An antibody Fv against a Streptomyces carrier domain-containing protein

The target is a carrier domain-containing protein from Streptomyces, or possibly one domain of it. The site is a largely helical surface with an adjoining loop.

Target sequence: MNDTARQYDAVIREALVTHSDLGDTAREVDRDADLYAIGLTSLHSVRVLLSVEDALGVEIPEQHVGRALFSSIGHFNDVLLDITGSTSGAAR

Starting Fv: VH: QVQLVQSGAEVKKPGASVKVSCKASGYISPLSHIHWVRQAPGQGLEWMGRILEYFFIIKYAPRLQDRVTMTRDTSTSTVYMELSSLRSEDTAVYYCARGESISSLKYWGQGTTVTVSS VL: DVVMTQSPLSLPVTLGQPASISCKSSQSLLNRRGNTSLHWFQQRPGQSPRRLIYKVSNRASGVPDRFSGSGSGTDFTLKISRVEAEDVGVYYCMQNHRGLSTFGQGTRLEIK

Structure prediction before any mutation:
């Protein structure tokens, strides 16, 4: 995982700590775990999304916004990498 | 309460660099940004950039990105702004500011006067 | 890239009268979430700037209710319903769309 992916992972986890009932456990949650299955609510997911966008200074396209975005920390991270051009293909 | 305390005034010659510090006291959310804003004598405010200190994620104002560098020391809750290749038009008061979100700028430091003269 | 244009740049006002300051952006500040990151700051003579209004119309803590903000898209207004002597200073709008911020040129409010 490149340095940008590590940064985004950490930002997502901190937003989950701050804006959801997951609390401190969000720092240790498996990146592939279904966040709704472990207690993330729709209201808190909106707050998490807004917090991540603010922290990174990005705006996630509406096509990615929805329940699927929070299917896992890993998926959320992948969407962020794609929209910022920071994927492994971003060797360009 | 959150307080931002900046380093003291500096006098520099053209071509030199200056490094201004901004130390936060009180609780700092990992999602809180520190912004740098400068104001030349008799002029308006100019945004220079911001740093998300905890994660070391930075955005610079495009006009300044080739001369400004922001760094941090998380152990002391201090951020630094370094401006290189100084010119007389860089004479200004340099402010740091912090908020609960990227856009709020709720708390402001006292300002650091930097004078660039030959 | 977003240019913020304030008018007027100098605003002499009689005590007790209303004041209005315009701020226009070169592009819409409305994001896809329906939020607008447009803020107003006051700088009294010899002081650091202080936040007055955030996100268009939200008054910051400790700011008197005679200050109000409005607007949408590209056009924004700060109003002072009755100017007091302590309101002397320079007023700035600032945008923070997509993590890059710019200030307007400032409006100097003076008592005439």

Numbering runs sequentially along each chain. Binder residues carry a VH or VL label, and unlabelled residues are the target's. At the start, VH lies against the helical residues Q7, A10, V11, E14, A15 and A55, while VL arginines face the acidic E53, E59 and E62. All structures and effects here are computed rather than measured, each outcome resting on how a predicted interface is rated.

Round 1. The first swap is R to Y at position 33 of VL, in CDR-L1. The arginine forms salt bridges with E53 and E62, hydrogen bonds to the I60 backbone and leans on L50. The variant is predicted to bind worse, so the starting design remains the parent. It cannot be placed reliably on the target, but losing a positive charge between glutamates is a plausible cause.

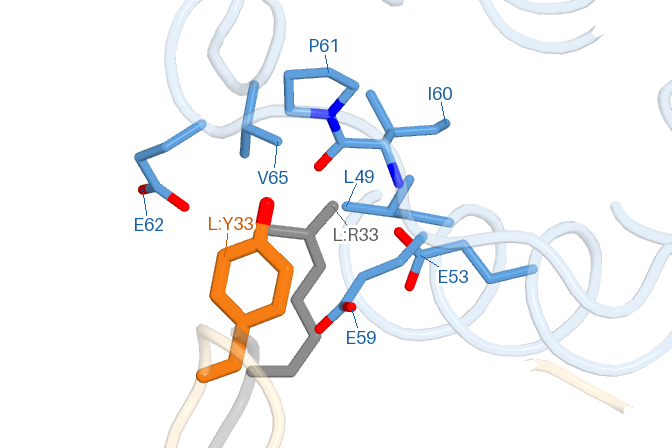
R to Y at VL position 33, overlaid on the parent's pose, with the old side chain gray, the new one orange, and target residues including E53, I60 and E62 blue. Here and below, any dashes link polar atoms that lie close in one sampled model; the text goes by what most predictions agree on, which may be fewer bonds.

Round 2. In CDR-H1, the swap is L to F at position 31 of VH, where leucine rests against E14 and A15. This design is predicted to bind far better and becomes the parent. The ring keeps those contacts and reaches A55, probably bridging the two helices more fully. Nearby, VH Y54 replaces VH P30 against E14. The gain comes despite lost hydrogen bonds from VH F55 to Q7 and from VL R33 to I60.

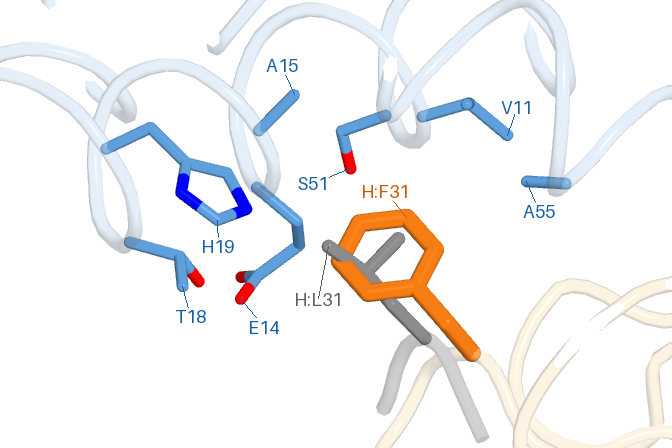
L to F at VH position 31, with E14, A15 and A55.

Round 3. Next is F to Y at position 55 of VH, adding a hydroxyl to a CDR-H2 ring that lies on A10, V11 and E14. Predicted binding is far worse, and the phenylalanine stays. No dependable pose emerges, so it is only an inference that this partly nonpolar patch has no room or partner for a hydroxyl.

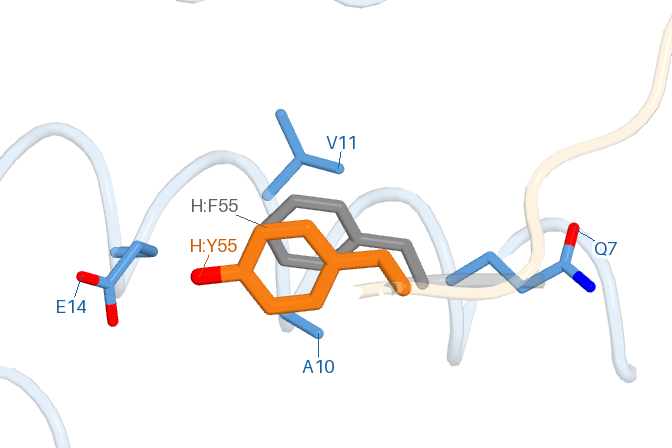
F to Y at VH position 55, beside Q7, A10, V11 and E14.

Round 4. The swap L to N at position 52 of VH replaces a CDR-H2 leucine that touches A55. The variant is predicted to bind far worse and is dropped. Its placement is also uncertain, though a polar amide would likely be a poor cover for the alanine's methyl group.

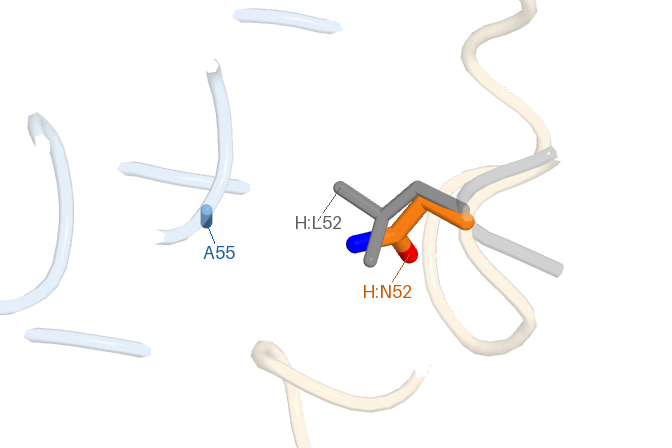
L to N at VH position 52, overlaid on the parent's pose next to A55.

Round 5. Back in CDR-L1, N to R at position 31 of VL changes a residue that only grazes E59. The result is predicted to bind better and is carried forward. The arginine hydrogen bonds to the V58 backbone, and its reach and charge probably suit this acidic region. VL R33 regains its bond to I60 while leaving L50, and VH P30 takes over from VH Y54 at E14.

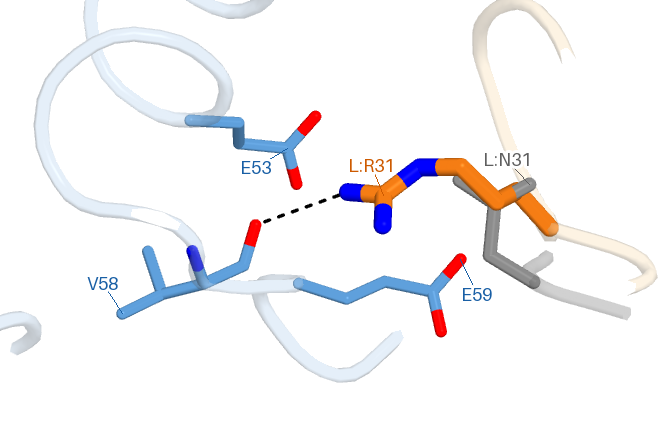
N to R at VL position 31, with E53, V58 and E59.

Round 6. With F to L at position 31 of VH, the original leucine replaces the ring spanning E14, A15 and A55. It is predicted to bind far worse, so the parent keeps phenylalanine. Leucine touches V11, E14 and A55 but not A15, and VH L52 loses contact with A55. Simply reaching A55 seems insufficient; the broad, flat ring probably fills the space better.

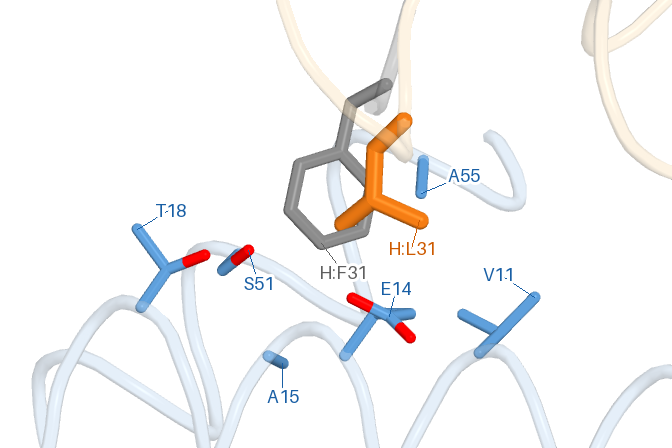
F to L at VH position 31, among V11, E14, A15 and A55.

Round 7. In CDR-L3, G to R at position 99 of VL adds a long side chain where glycine just brushes G57. Predicted binding is about the same, and the parent stands. The new residue lies against G57 and T84 and makes a main-chain hydrogen bond with G57. The cost of ordering a flexible arginine may offset these contacts.

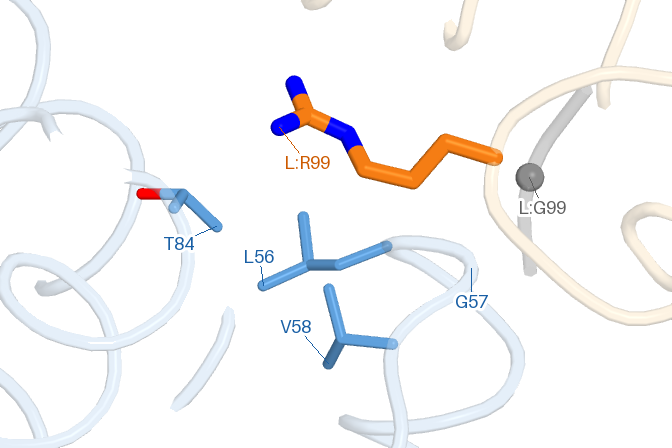
G to R at VL position 99, near G57 and T84.

Round 8. The swap F to N at position 31 of VH puts a small amide in place of the ring on E14, A15 and A55. This variant is predicted to bind worse and is set aside. Asparagine keeps A55 and hydrogen bonds to S51 and D54, but gives up E14 and A15. Those bonds may partly compensate, which would explain why it costs less than leucine does.

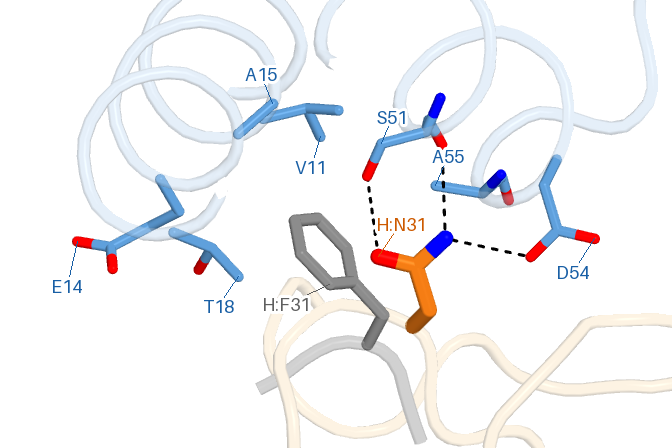
F to N at VH position 31, with E14, A15, S51, D54 and A55.

Round 9. In CDR-H3, I to G at position 102 of VH removes a side chain that sits against D54. The design is predicted to bind better and becomes the new parent. The glycine backbone hydrogen bonds to D54, VH K59 gains a bond to the L56 backbone, and VH Y54 again replaces VH P30 at E14. A carboxylate probably prefers a backbone amide to a hydrocarbon neighbour, and glycine may let the loop offer one.

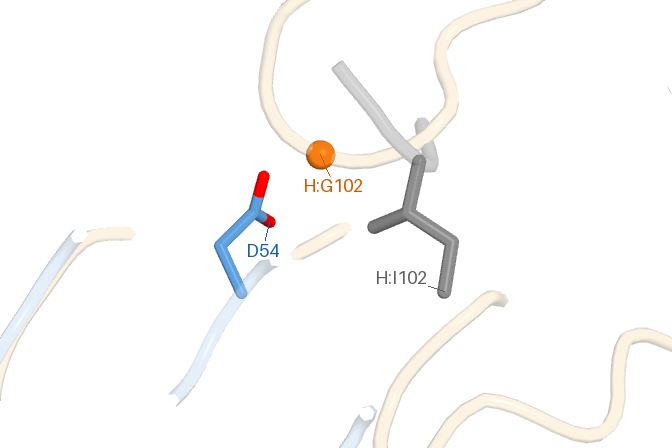
I to G at VH position 102 beside D54, with the earlier binder overlaid on the new pose.

Round 10. Here the swap is R to L at position 32 of VL, whose arginine meets E59 through a salt bridge, packing and a backbone hydrogen bond. The variant is predicted to bind about as well as the parent and is not kept. Leucine preserves everything but the salt bridge, suggesting that this charge adds little.

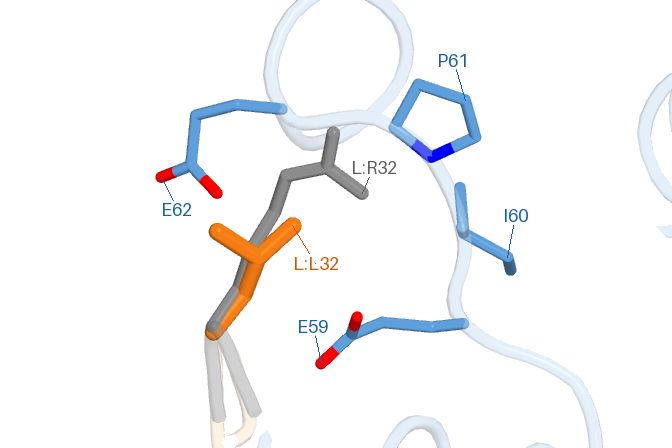
R to L at VL position 32, along the stretch from E59 to E62.

Round 11. Next door, R to V at position 33 of VL replaces the arginine that pairs with E53 and E62 and bonds to the I60 backbone. Binding is predicted to be worse, and arginine stays. Valine touches only L50. Neighbouring contacts rearrange, with VL R31 pairing with E53 and VL R32 bonding to the I60 backbone, but this apparently cannot replace an arginine spanning both glutamates.

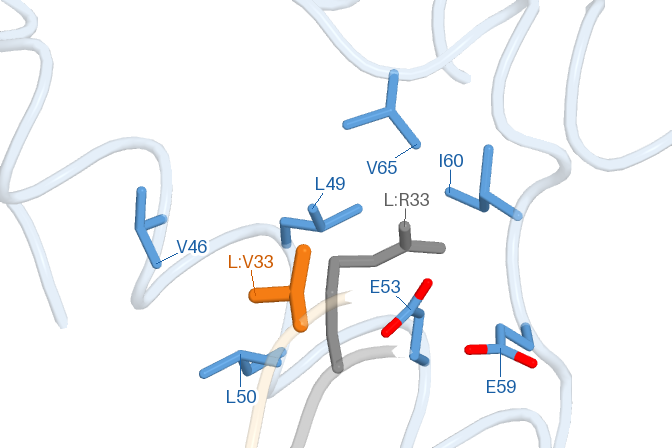
R to V at VL position 33, with L50, E53, E59 and I60.

Round 12. The swap H to N at position 33 of VH alters a CDR-H1 histidine that rests on A55 and hydrogen bonds to its backbone. Predicted binding hardly changes, and the parent is retained. Asparagine has no persistent contact, while VH Y54 gains a hydrogen bond to E14 and VL R31 settles against E59. Either these compensate or the histidine contributes little.

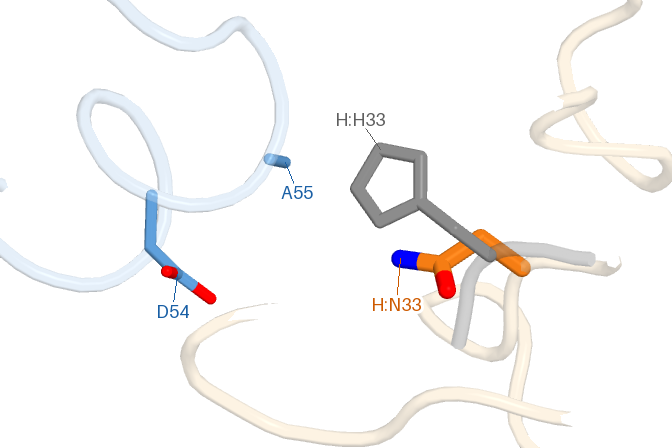
H to N at VH position 33, near D54 and A55.

Round 13. In CDR-H2, R to Q at position 50 of VH shortens another residue that bonds to the A55 backbone in the parent. The two designs are predicted to bind similarly, so arginine remains. Glutamine makes no lasting contact and nothing new appears elsewhere, which suggests that the bond is dispensable.

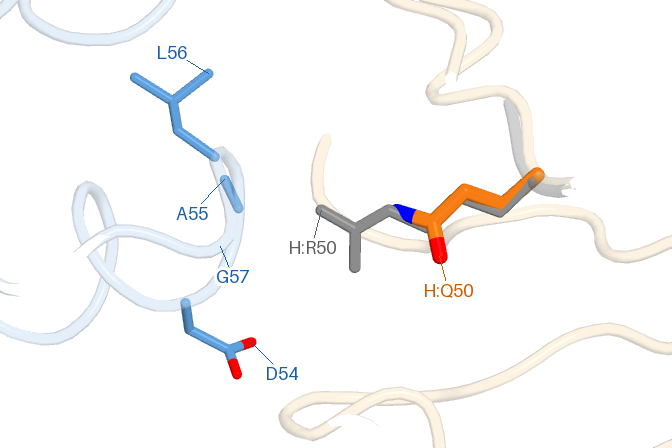
R to Q at VH position 50, with D54, A55, L56 and G57.

Round 14. With R to S at position 32 of VL, a small polar residue replaces the arginine that lies against and pairs with E59. Predicted binding is essentially unchanged, as is the choice of parent. Only the backbone hydrogen bond to E59 survives. Together with the leucine result, this implies that the side chain matters little here.

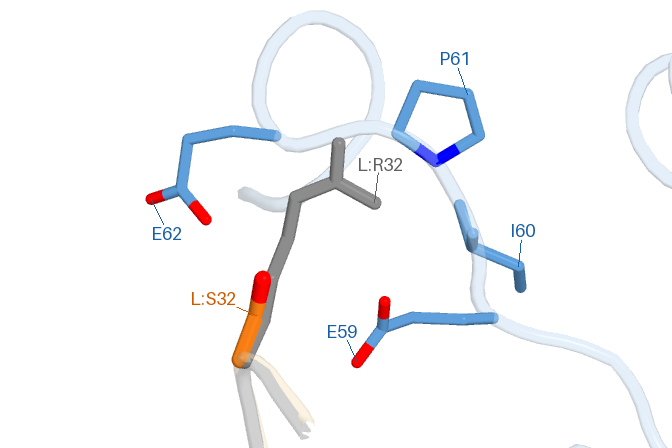
R to S at VL position 32, beside E59, I60, P61 and E62.

Round 15. In CDR-L3, R to L at position 98 of VL replaces another salt-bridge partner of E59. This variant is predicted to bind about the same and is not adopted. Leucine lies along G57, V58 and E59, so packing may stand in for the charge pair.

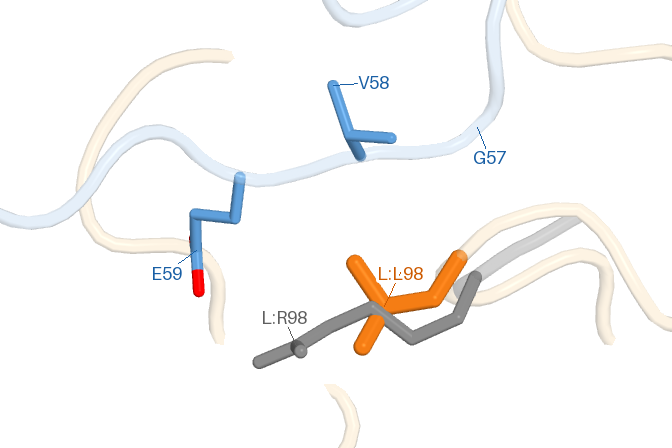
R to L at VL position 98, with G57, V58 and E59.

The best design is the parent from round 9, which is predicted to bind far better than the start and has a confidently modelled interface. It carries L to F at position 31 and I to G at position 102 of VH, plus N to R at position 31 of VL.

Final Fv: VH: QVQLVQSGAEVKKPGASVKVSCKASGYISPFSHIHWVRQAPGQGLEWMGRILEYFFIIKYAPRLQDRVTMTRDTSTSTVYMELSSLRSEDTAVYYCARGESGSSLKYWGQGTTVTVSS VL: DVVMTQSPLSLPVTLGQPASISCKSSQSLLRRRGNTSLHWFQQRPGQSPRRLIYKVSNRASGVPDRFSGSGSGTDFTLKISRVEAEDVGVYYCMQNHRGLSTFGQGTRLEIK

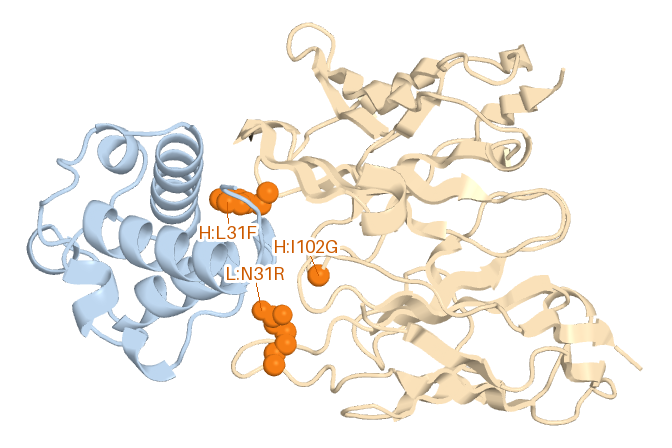
The final complex, with the target pale blue, the binder pale orange and the side chains that differ from the start as orange spheres.

On the target's helices, the predictions favor well-fitted nonpolar side chains: phenylalanine at VH 31 across E14, A15 and A55, phenylalanine at VH 55 on A10, V11 and E14, and leucine at VH 52 over A55. Along the acidic stretch, they favor glycine at VH 102 presenting its backbone to D54, arginine at VL 31 reaching the V58 backbone, and arginine at VL 33 between E53 and E62. VH 33 and 50 and VL 32, 98 and 99 tolerate the single swaps tried, and neither salt bridge to E59 appears individually necessary. For predicted binding, the things to avoid are a smaller residue at VH 31, added polarity at VH 52 or 55, a bulky hydrocarbon against D54, and loss of the arginine at VL 33.